User: The target is Alpha-L-fucosidase C-terminal domain-containing protein.

Target sequence: MRANGKAIYNTVTTPNYHDGNVWFTANKDGRTLYAIYTLADGETLPSQIHWKGNLPKGKVVLLSNGKTLKTKVKNGEVTVTLPTSMKSESFAMAFVLQKKSV

Starting minibinder: SSPEIMAKAFIELYKLKGPEGLAIFMRIMAEHGLLPDEVGGIDLSKLPPEEREIIEDFKKIMREVMAAEAAKAASN

Folding the sequences together gives this model.
């Protein structure tokens, strides 16, 4: 399902609209990314989430309460640790995108 | 619209159309060079019926989320 369209769209504009359950959008200046984790009904949140690319420059903030999430970046992969107190539901994060020069 | 409103609307679209519908939504927005909160800039008359439905659903969801947020702010 996901694989069908990804090769085509990855060659056009933004390399990744999503990585698994994490979906990305940006504000108009492209500096802040919003990452939305989608969770199917009846499923529970994992203890950690992962995505490749779209690296944060600094803090990853949970939008619902403004708190900073524990984040590790290694080999182009982001790992975010979710608090054990989070309700098992879809949620959103924000971070400043690590920019590349021209 | 605020990042929180946009995120809520995105999540509601996911609930309504699943990951496949959300992927179609994001493709349409990227093809038009628009962010999700700029969905009003899409010419619906140029979309196939299935894609038009997804955009119309997102517009409706955005209005509902914005109305709920406004009502919450006014409740005190």
């Amino acid at each position: 399902m996901r694989a069908n369209g990804k090769a085509i769209y990855n060659t056009v504009t933004t390399p990744n609209y999503h990585d698994g359950n994490v979906w990305f959008t940006a504000n108009k200046d492209g500096r802040t990314l919003y990452a939305i984790y989608t969770l199917a009904d009846g499923e529970t949140l994992p203890s950690q989430i992962h995505w490749k690319g779209n690296l944060p420059k600094g803090k990853v903030v949970l939008l619902s309460n403004g708190k900073t999430l524990k984040t590790k970046v290694k080999n182009g992969e982001v790992t975010v640790t979710l608090p054990t107190s989070m309700k098992s539901e879809s949620f959103a994060m924000a971070f400043v995108l690590q920019k590349k020069s021209v | 619209s605020s990042p929180e409103i946009m995120a809520k609307a995105f999540i509601e679209l996911y609930k309504l159309k699943g990951p496949e519908g959300l992927a179609i939504f994001m493709r349409i927005m990227a093809e038009h060079g628009l962010l999700p909160d700029e969905v009003g800039g899409i010419d619906l008359s140029k979309l196939p019926p299935e894609e038009r439905e997804i955009i119309e659903d997102f517009k409706k969801i955005m209005r509902e989320v914005m109305a709920a947020e406004a009502a919450k702010a006014a409740s005190n």

All structures and binding changes here are computed predictions, not observations.

How does A7Q in the binder look for binding?

Expert: Very poor; predicted binding deteriorates sharply. Binder A7, in helix 1, only grazes target I36 and A92, and with glutamine the binder cannot be placed reliably. The longer, polar side chain probably lacks room against this nonpolar patch.

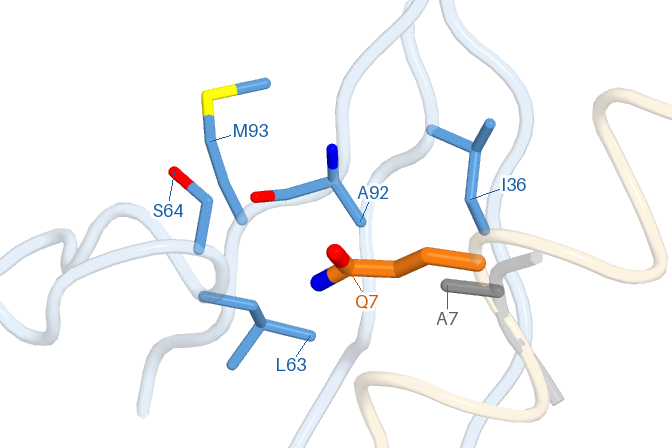
A7Q laid onto the earlier pose, with the old side chain gray, the new one orange, and target residues including I36, L63 and A92 blue. Each close-up shows one of several predicted models, with close polar atoms joined by dashes; a bond that most other predictions lack is treated as absent in the text.

User: Say whether I11Y raises binding.

Expert: It doesn't; it greatly lowers predicted binding. Binder I11, in helix 1, nestles against target I36, S90 and F91, whereas the tyrosine variant has no dependable pose. A site that suits a branched aliphatic group may be too tight for a large ring.

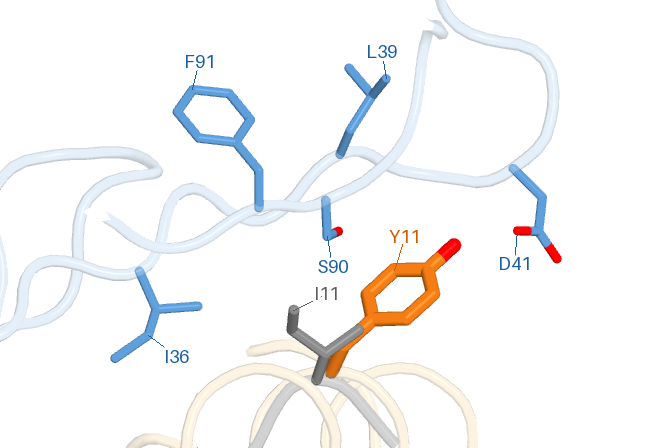
I11Y laid onto the earlier pose, near target I36, S90 and F91.

User: Is binding preserved, improved, or reduced following Y14R?

Expert: Reduced, in the prediction. Binder Y14, in helix 1, rests on target T38 and L39. Arginine keeps T38 and hydrogen-bonds to it and to target N21, but leaves L39. Binder P3 gains target L63, while binder M6 loses target T25 and Y34, and binder I11 loses target I36. The new bonds apparently cannot repay the lost packing.

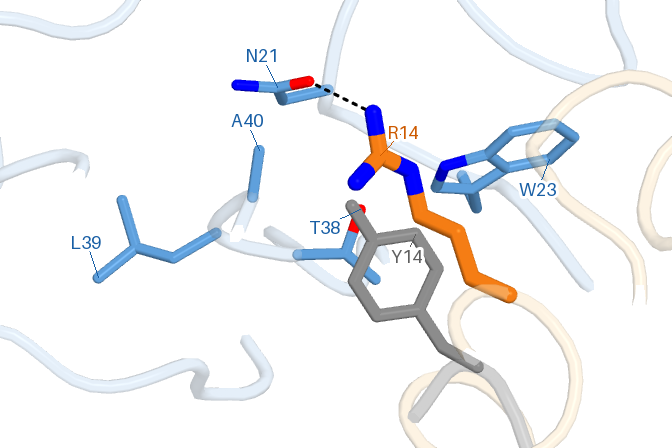
Y14R with target N21, T38 and L39.

User: How does E38K look for binding?

Expert: Poor; modelled binding deteriorates. E38, in the binder's loop, lies against target K28 and forms a salt bridge with it. With lysine, the binder's placement becomes uncertain, plausibly because an attraction has turned into repulsion between two positive charges.

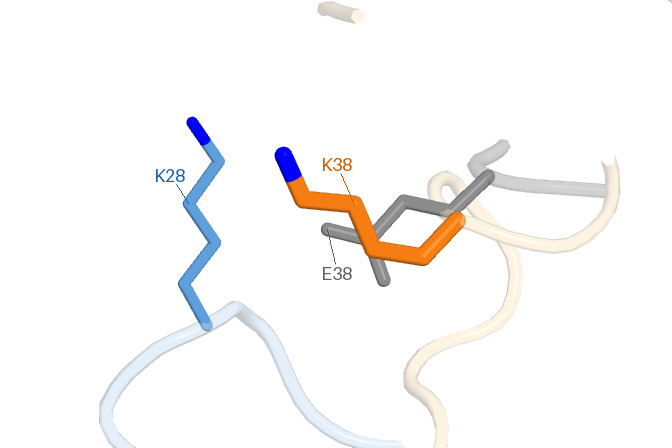
E38K with target K28.

User: Say whether F10Y raises binding.

Expert: It doesn't; it lowers computed binding. Binder F10, in helix 1, sits on target W23 and I36. Tyrosine keeps I36 and touches and hydrogen-bonds to target T25, but gives up W23. The binder shifts, and its M6 and P36 both lose T25. Accommodating the hydroxyl seems to pull the ring from a better, nonpolar seat.

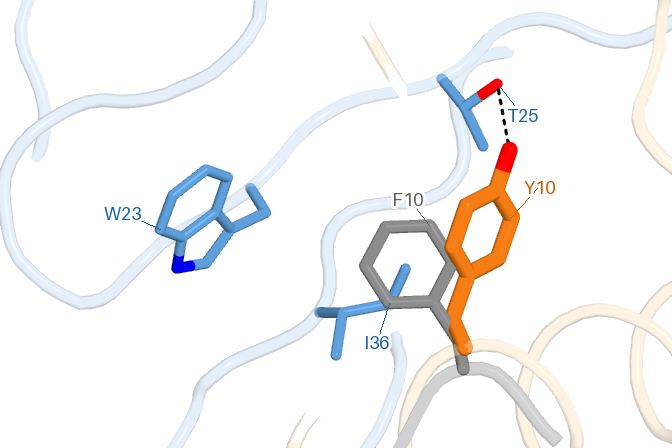
F10Y with target W23, T25 and I36.

User: Is binding preserved, improved, or reduced following P36N?

Expert: Predicted binding is reduced. The binder's loop proline leans on target T25, while asparagine meets target A26, N27 and K28 in a shifted pose. Binder M6 loses T25, and binder L35 loses K28. Proline restricts the backbone, so it may hold the loop in a shape that supports those contacts.

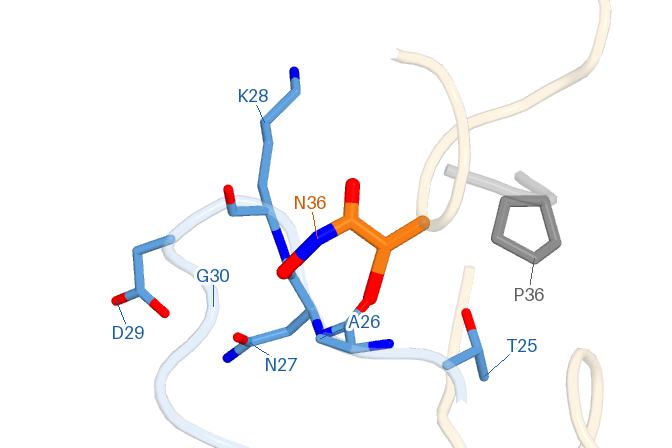
P36N near target T25, A26, N27 and K28, with the old binder laid onto the new pose.

User: How does D37E look for binding?

Expert: Promising: predicted binding improves, and D37E joins the baseline, until now the starting design. Binder D37, in the loop, has no lasting contact with the target, and glutamate just brushes target K28. The longer acid might bring its charge nearer that lysine, but so faint a contact explains little.

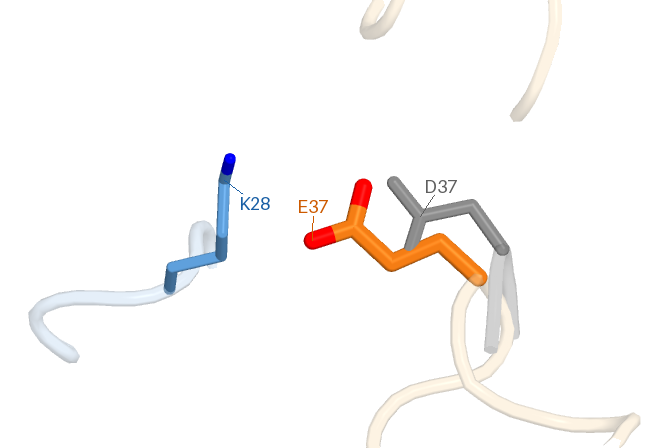
D37E with target K28.

User: Say whether E4L+R27Q+L35V raises binding.

Expert: It doesn't; expected binding falls steeply. Binder position 4 loses a light touch on target L63, and position 27 trades a marginal contact with target Y17 for one with target Y9. Binder L35 lies along target A26, N27 and K28, but the shorter valine scarcely reaches A26. The pose moves, separating binder M26 from target Y17 and binder P36 from target T25. Lost loop packing is a plausible cause, though this round isolates none of the substitutions.

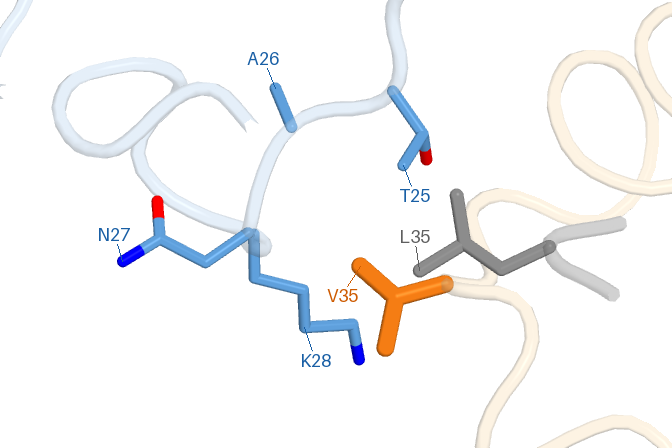
L35V with target A26, N27 and K28.

User: Is binding preserved, improved, or reduced following M6Y?

Expert: Reduced, as modelled. Binder M6, in helix 1, fits against target T25 and Y34. Tyrosine holds neither, and binder M26 also loses target W23. Flexible methionine can probably follow this strand surface in a way that a rigid ring cannot.

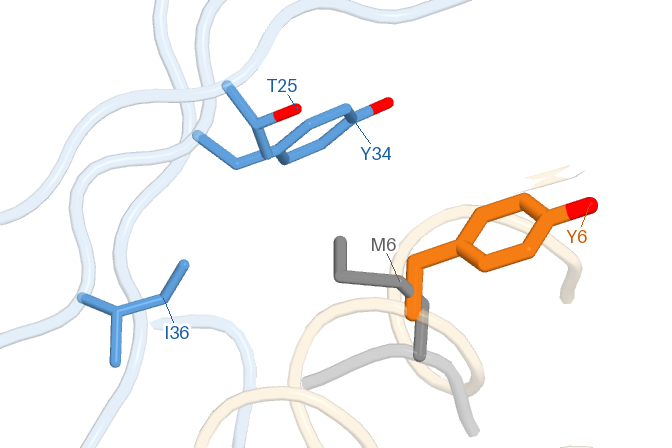
M6Y with target T25, Y34 and I36.

User: How does P3F look for binding?

Expert: Very poor; computed binding deteriorates badly. Binder P3, near the start of helix 1, presses on target Y34, and phenylalanine leaves no trustworthy bound arrangement. Its bulk may crowd that spot, or proline may be needed to shape the start of the helix.

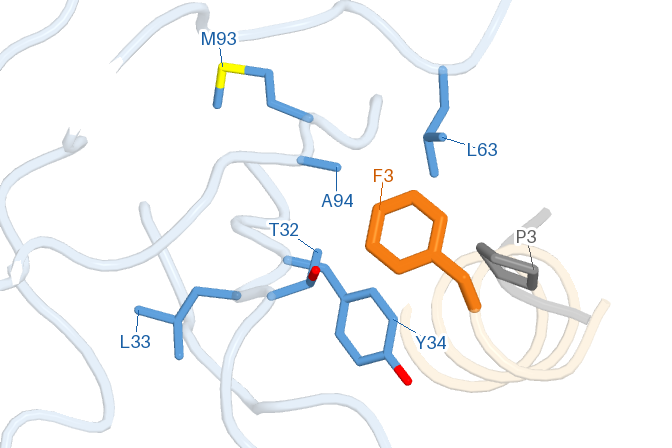
P3F with target Y34, L63 and M93.

User: Say whether Y14R raises binding now that the baseline carries D37E.

Expert: It doesn't; it lowers predicted binding by a wide margin. Binder Y14 still rests on target T38 and L39 in the baseline, and this time arginine yields no reliable pose. Both arginine rounds suggest that this target loop prefers a ring to a long, charged chain.

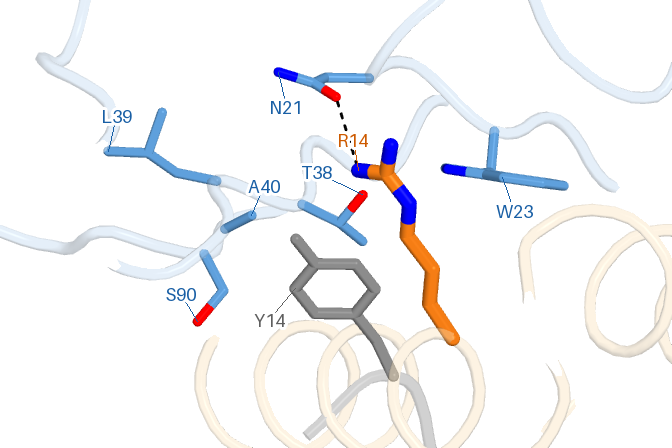
Y14R with target T38, L39, A40 and S90.

User: Is binding preserved, improved, or reduced following E37S?

Expert: Improved, by prediction, so S37 replaces E37 in the baseline. Glutamate only skims target K28, and serine has no persistent target contact, so the contacts don't explain the gain. An effect on the shape of the binder's loop is possible, but a negative charge here appears unnecessary.

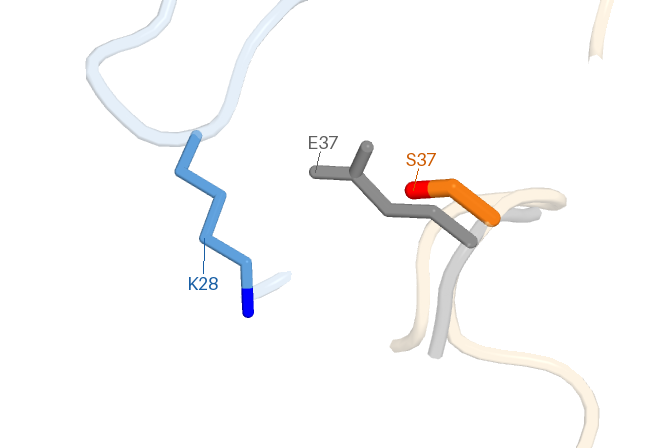
E37S with target K28.

User: How does F10S look for binding?

Expert: Very poor; modelled binding drops sharply. Binder F10 covers target W23 and I36, while serine hardly reaches I36. Binder Y14 also loses target L39, and binder L35 loses target K28. Together with F10Y, this points to a need for a large, wholly nonpolar side chain.

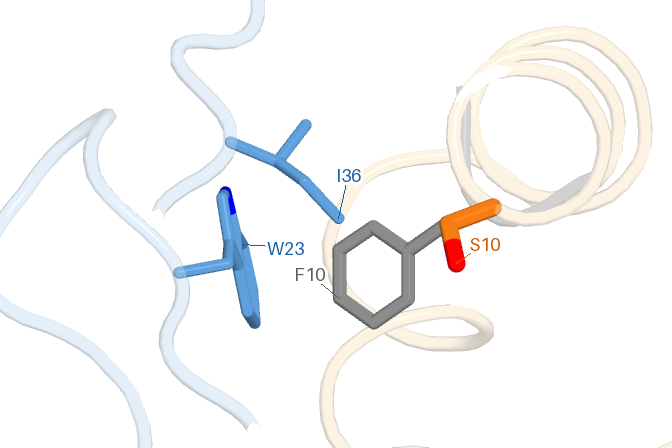
F10S with target W23 and I36.

User: Say whether Y14E+M26F+R27K raises binding.

Expert: It doesn't; predicted binding is far lower. In the baseline, binder Y14 meets target T38 and L39. In helix 2, binder M26 lies against target Y17 and W23, and binder R27 grazes Y17. The variant cannot be positioned with confidence. A charge at 14 or a rigid ring at 26 could disrupt packing, but the three effects cannot be separated.

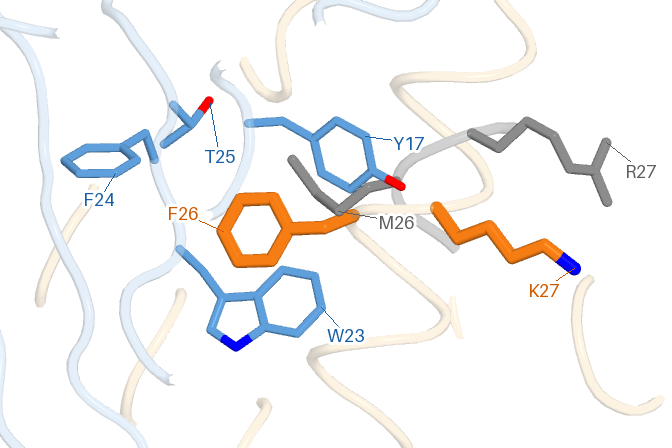
M26F+R27K with target Y17 and W23.

User: Is binding preserved, improved, or reduced following E4L+Y14F+S75A?

Expert: Computed binding is improved, and all three enter the baseline. Binder E4 by now rests on target L63, and leucine keeps that contact with a better hydrophobic match. Binder F14 retains target T38 and L39 and adds A40. Binder position 75, in helix 3, makes no stable target contact either way. This round alone cannot assign the credit.

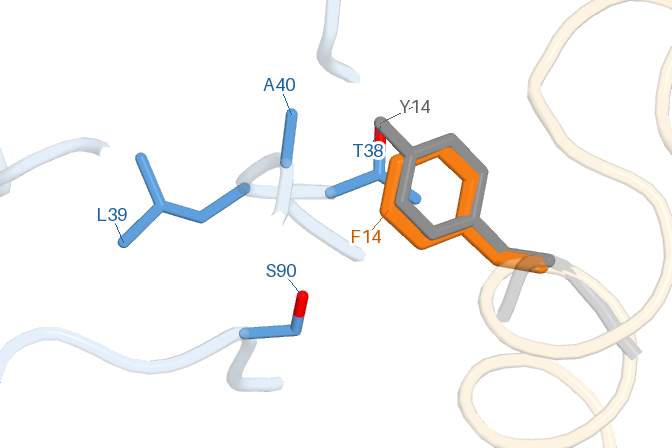
Y14F with target T38, L39 and A40.

User: How does I11V look for binding?

Expert: Very poor; expected binding deteriorates greatly. Binder I11 reaches target I36, S90 and F91, but valine, one carbon smaller, keeps only S90. Binder P3 also loses target L63. With I11Y, this suggests a closely sized site, which valine underfills and tyrosine overfills.

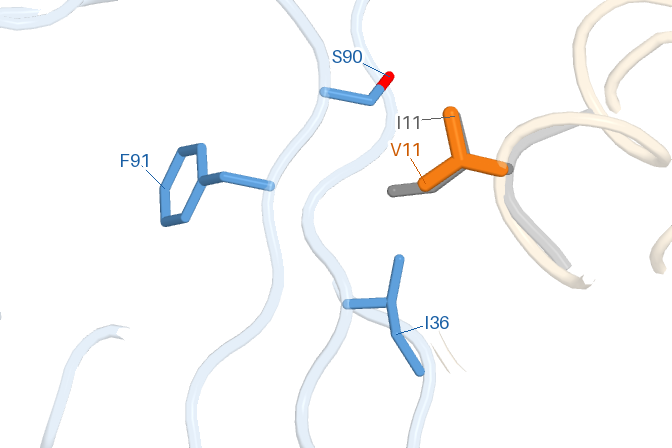
I11V with target I36, S90 and F91.

User: Say whether F14Y raises binding.

Expert: It doesn't; it strongly lowers predicted binding, so F14 stays. Tyrosine keeps target T38 and L39 but exchanges packing against target A40 for a hydrogen bond to its backbone, and binder P3 loses target L63. The bond may not repay the cost of fitting in the hydroxyl and stripping away its water. This reversal isolates position 14 and supports a role for Y14F in the earlier gain.

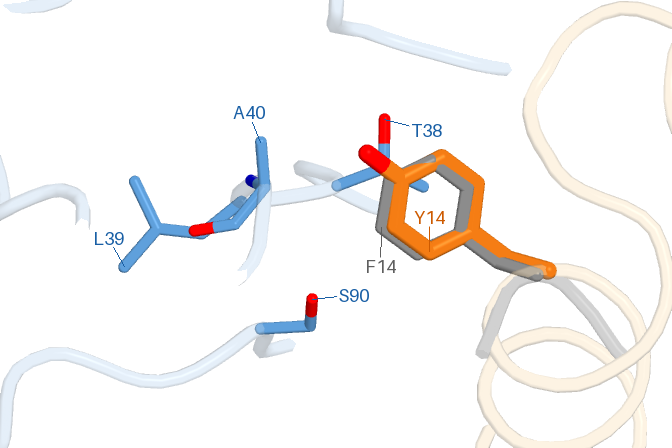
F14Y with target T38, L39 and A40.

User: Which design is best overall?

Expert: The one carrying E4L+Y14F+D37S+S75A. It is predicted to bind far better than the start, with a confidently modelled interface.

Final sequence: SSPLIMAKAFIELFKLKGPEGLAIFMRIMAEHGLLPSEVGGIDLSKLPPEEREIIEDFKKIMREVMAAEAAKAAAN

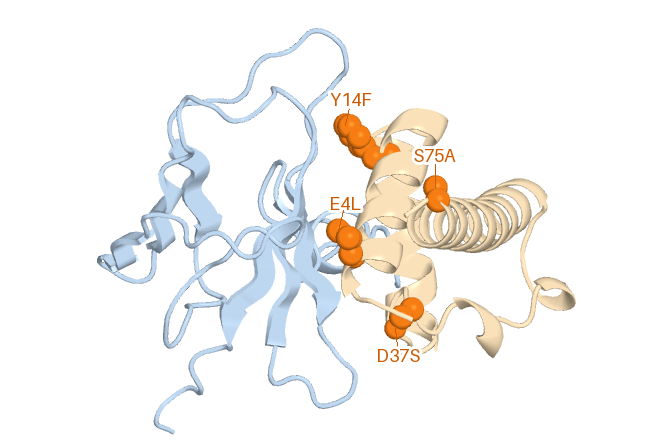
The whole final complex, with the target pale blue, the binder pale orange, and side chains that differ from the start as orange spheres.

User: What does this target want from a binder?

Expert: The predictions favor closely fitted nonpolar side chains along binder helix 1: F10 on target W23 and I36, I11 on target I36, S90 and F91, and F14 on target T38, L39 and A40. Both rings do better without a hydroxyl. The same helix favors compact P3 on target Y34 and L63, flexible M6 on target T25 and Y34, and a small residue at 7. Binder L4 also meets target L63, though its own benefit is untested.

In helix 2, binder L22, A23, M26 and A30 cover target Y17 and W23, but none is varied alone. In the binder's loop, the predictions favor proline at 36 against target T25, serine at 37, glutamate over lysine at 38 and, less certainly, leucine at 35 against target N27 and K28.

They disfavor extra bulk at binder positions 3, 6 and 7, resizing 11, and polar or charged groups at 10 and 14, where new hydrogen bonds come with lost packing and weaker predicted binding.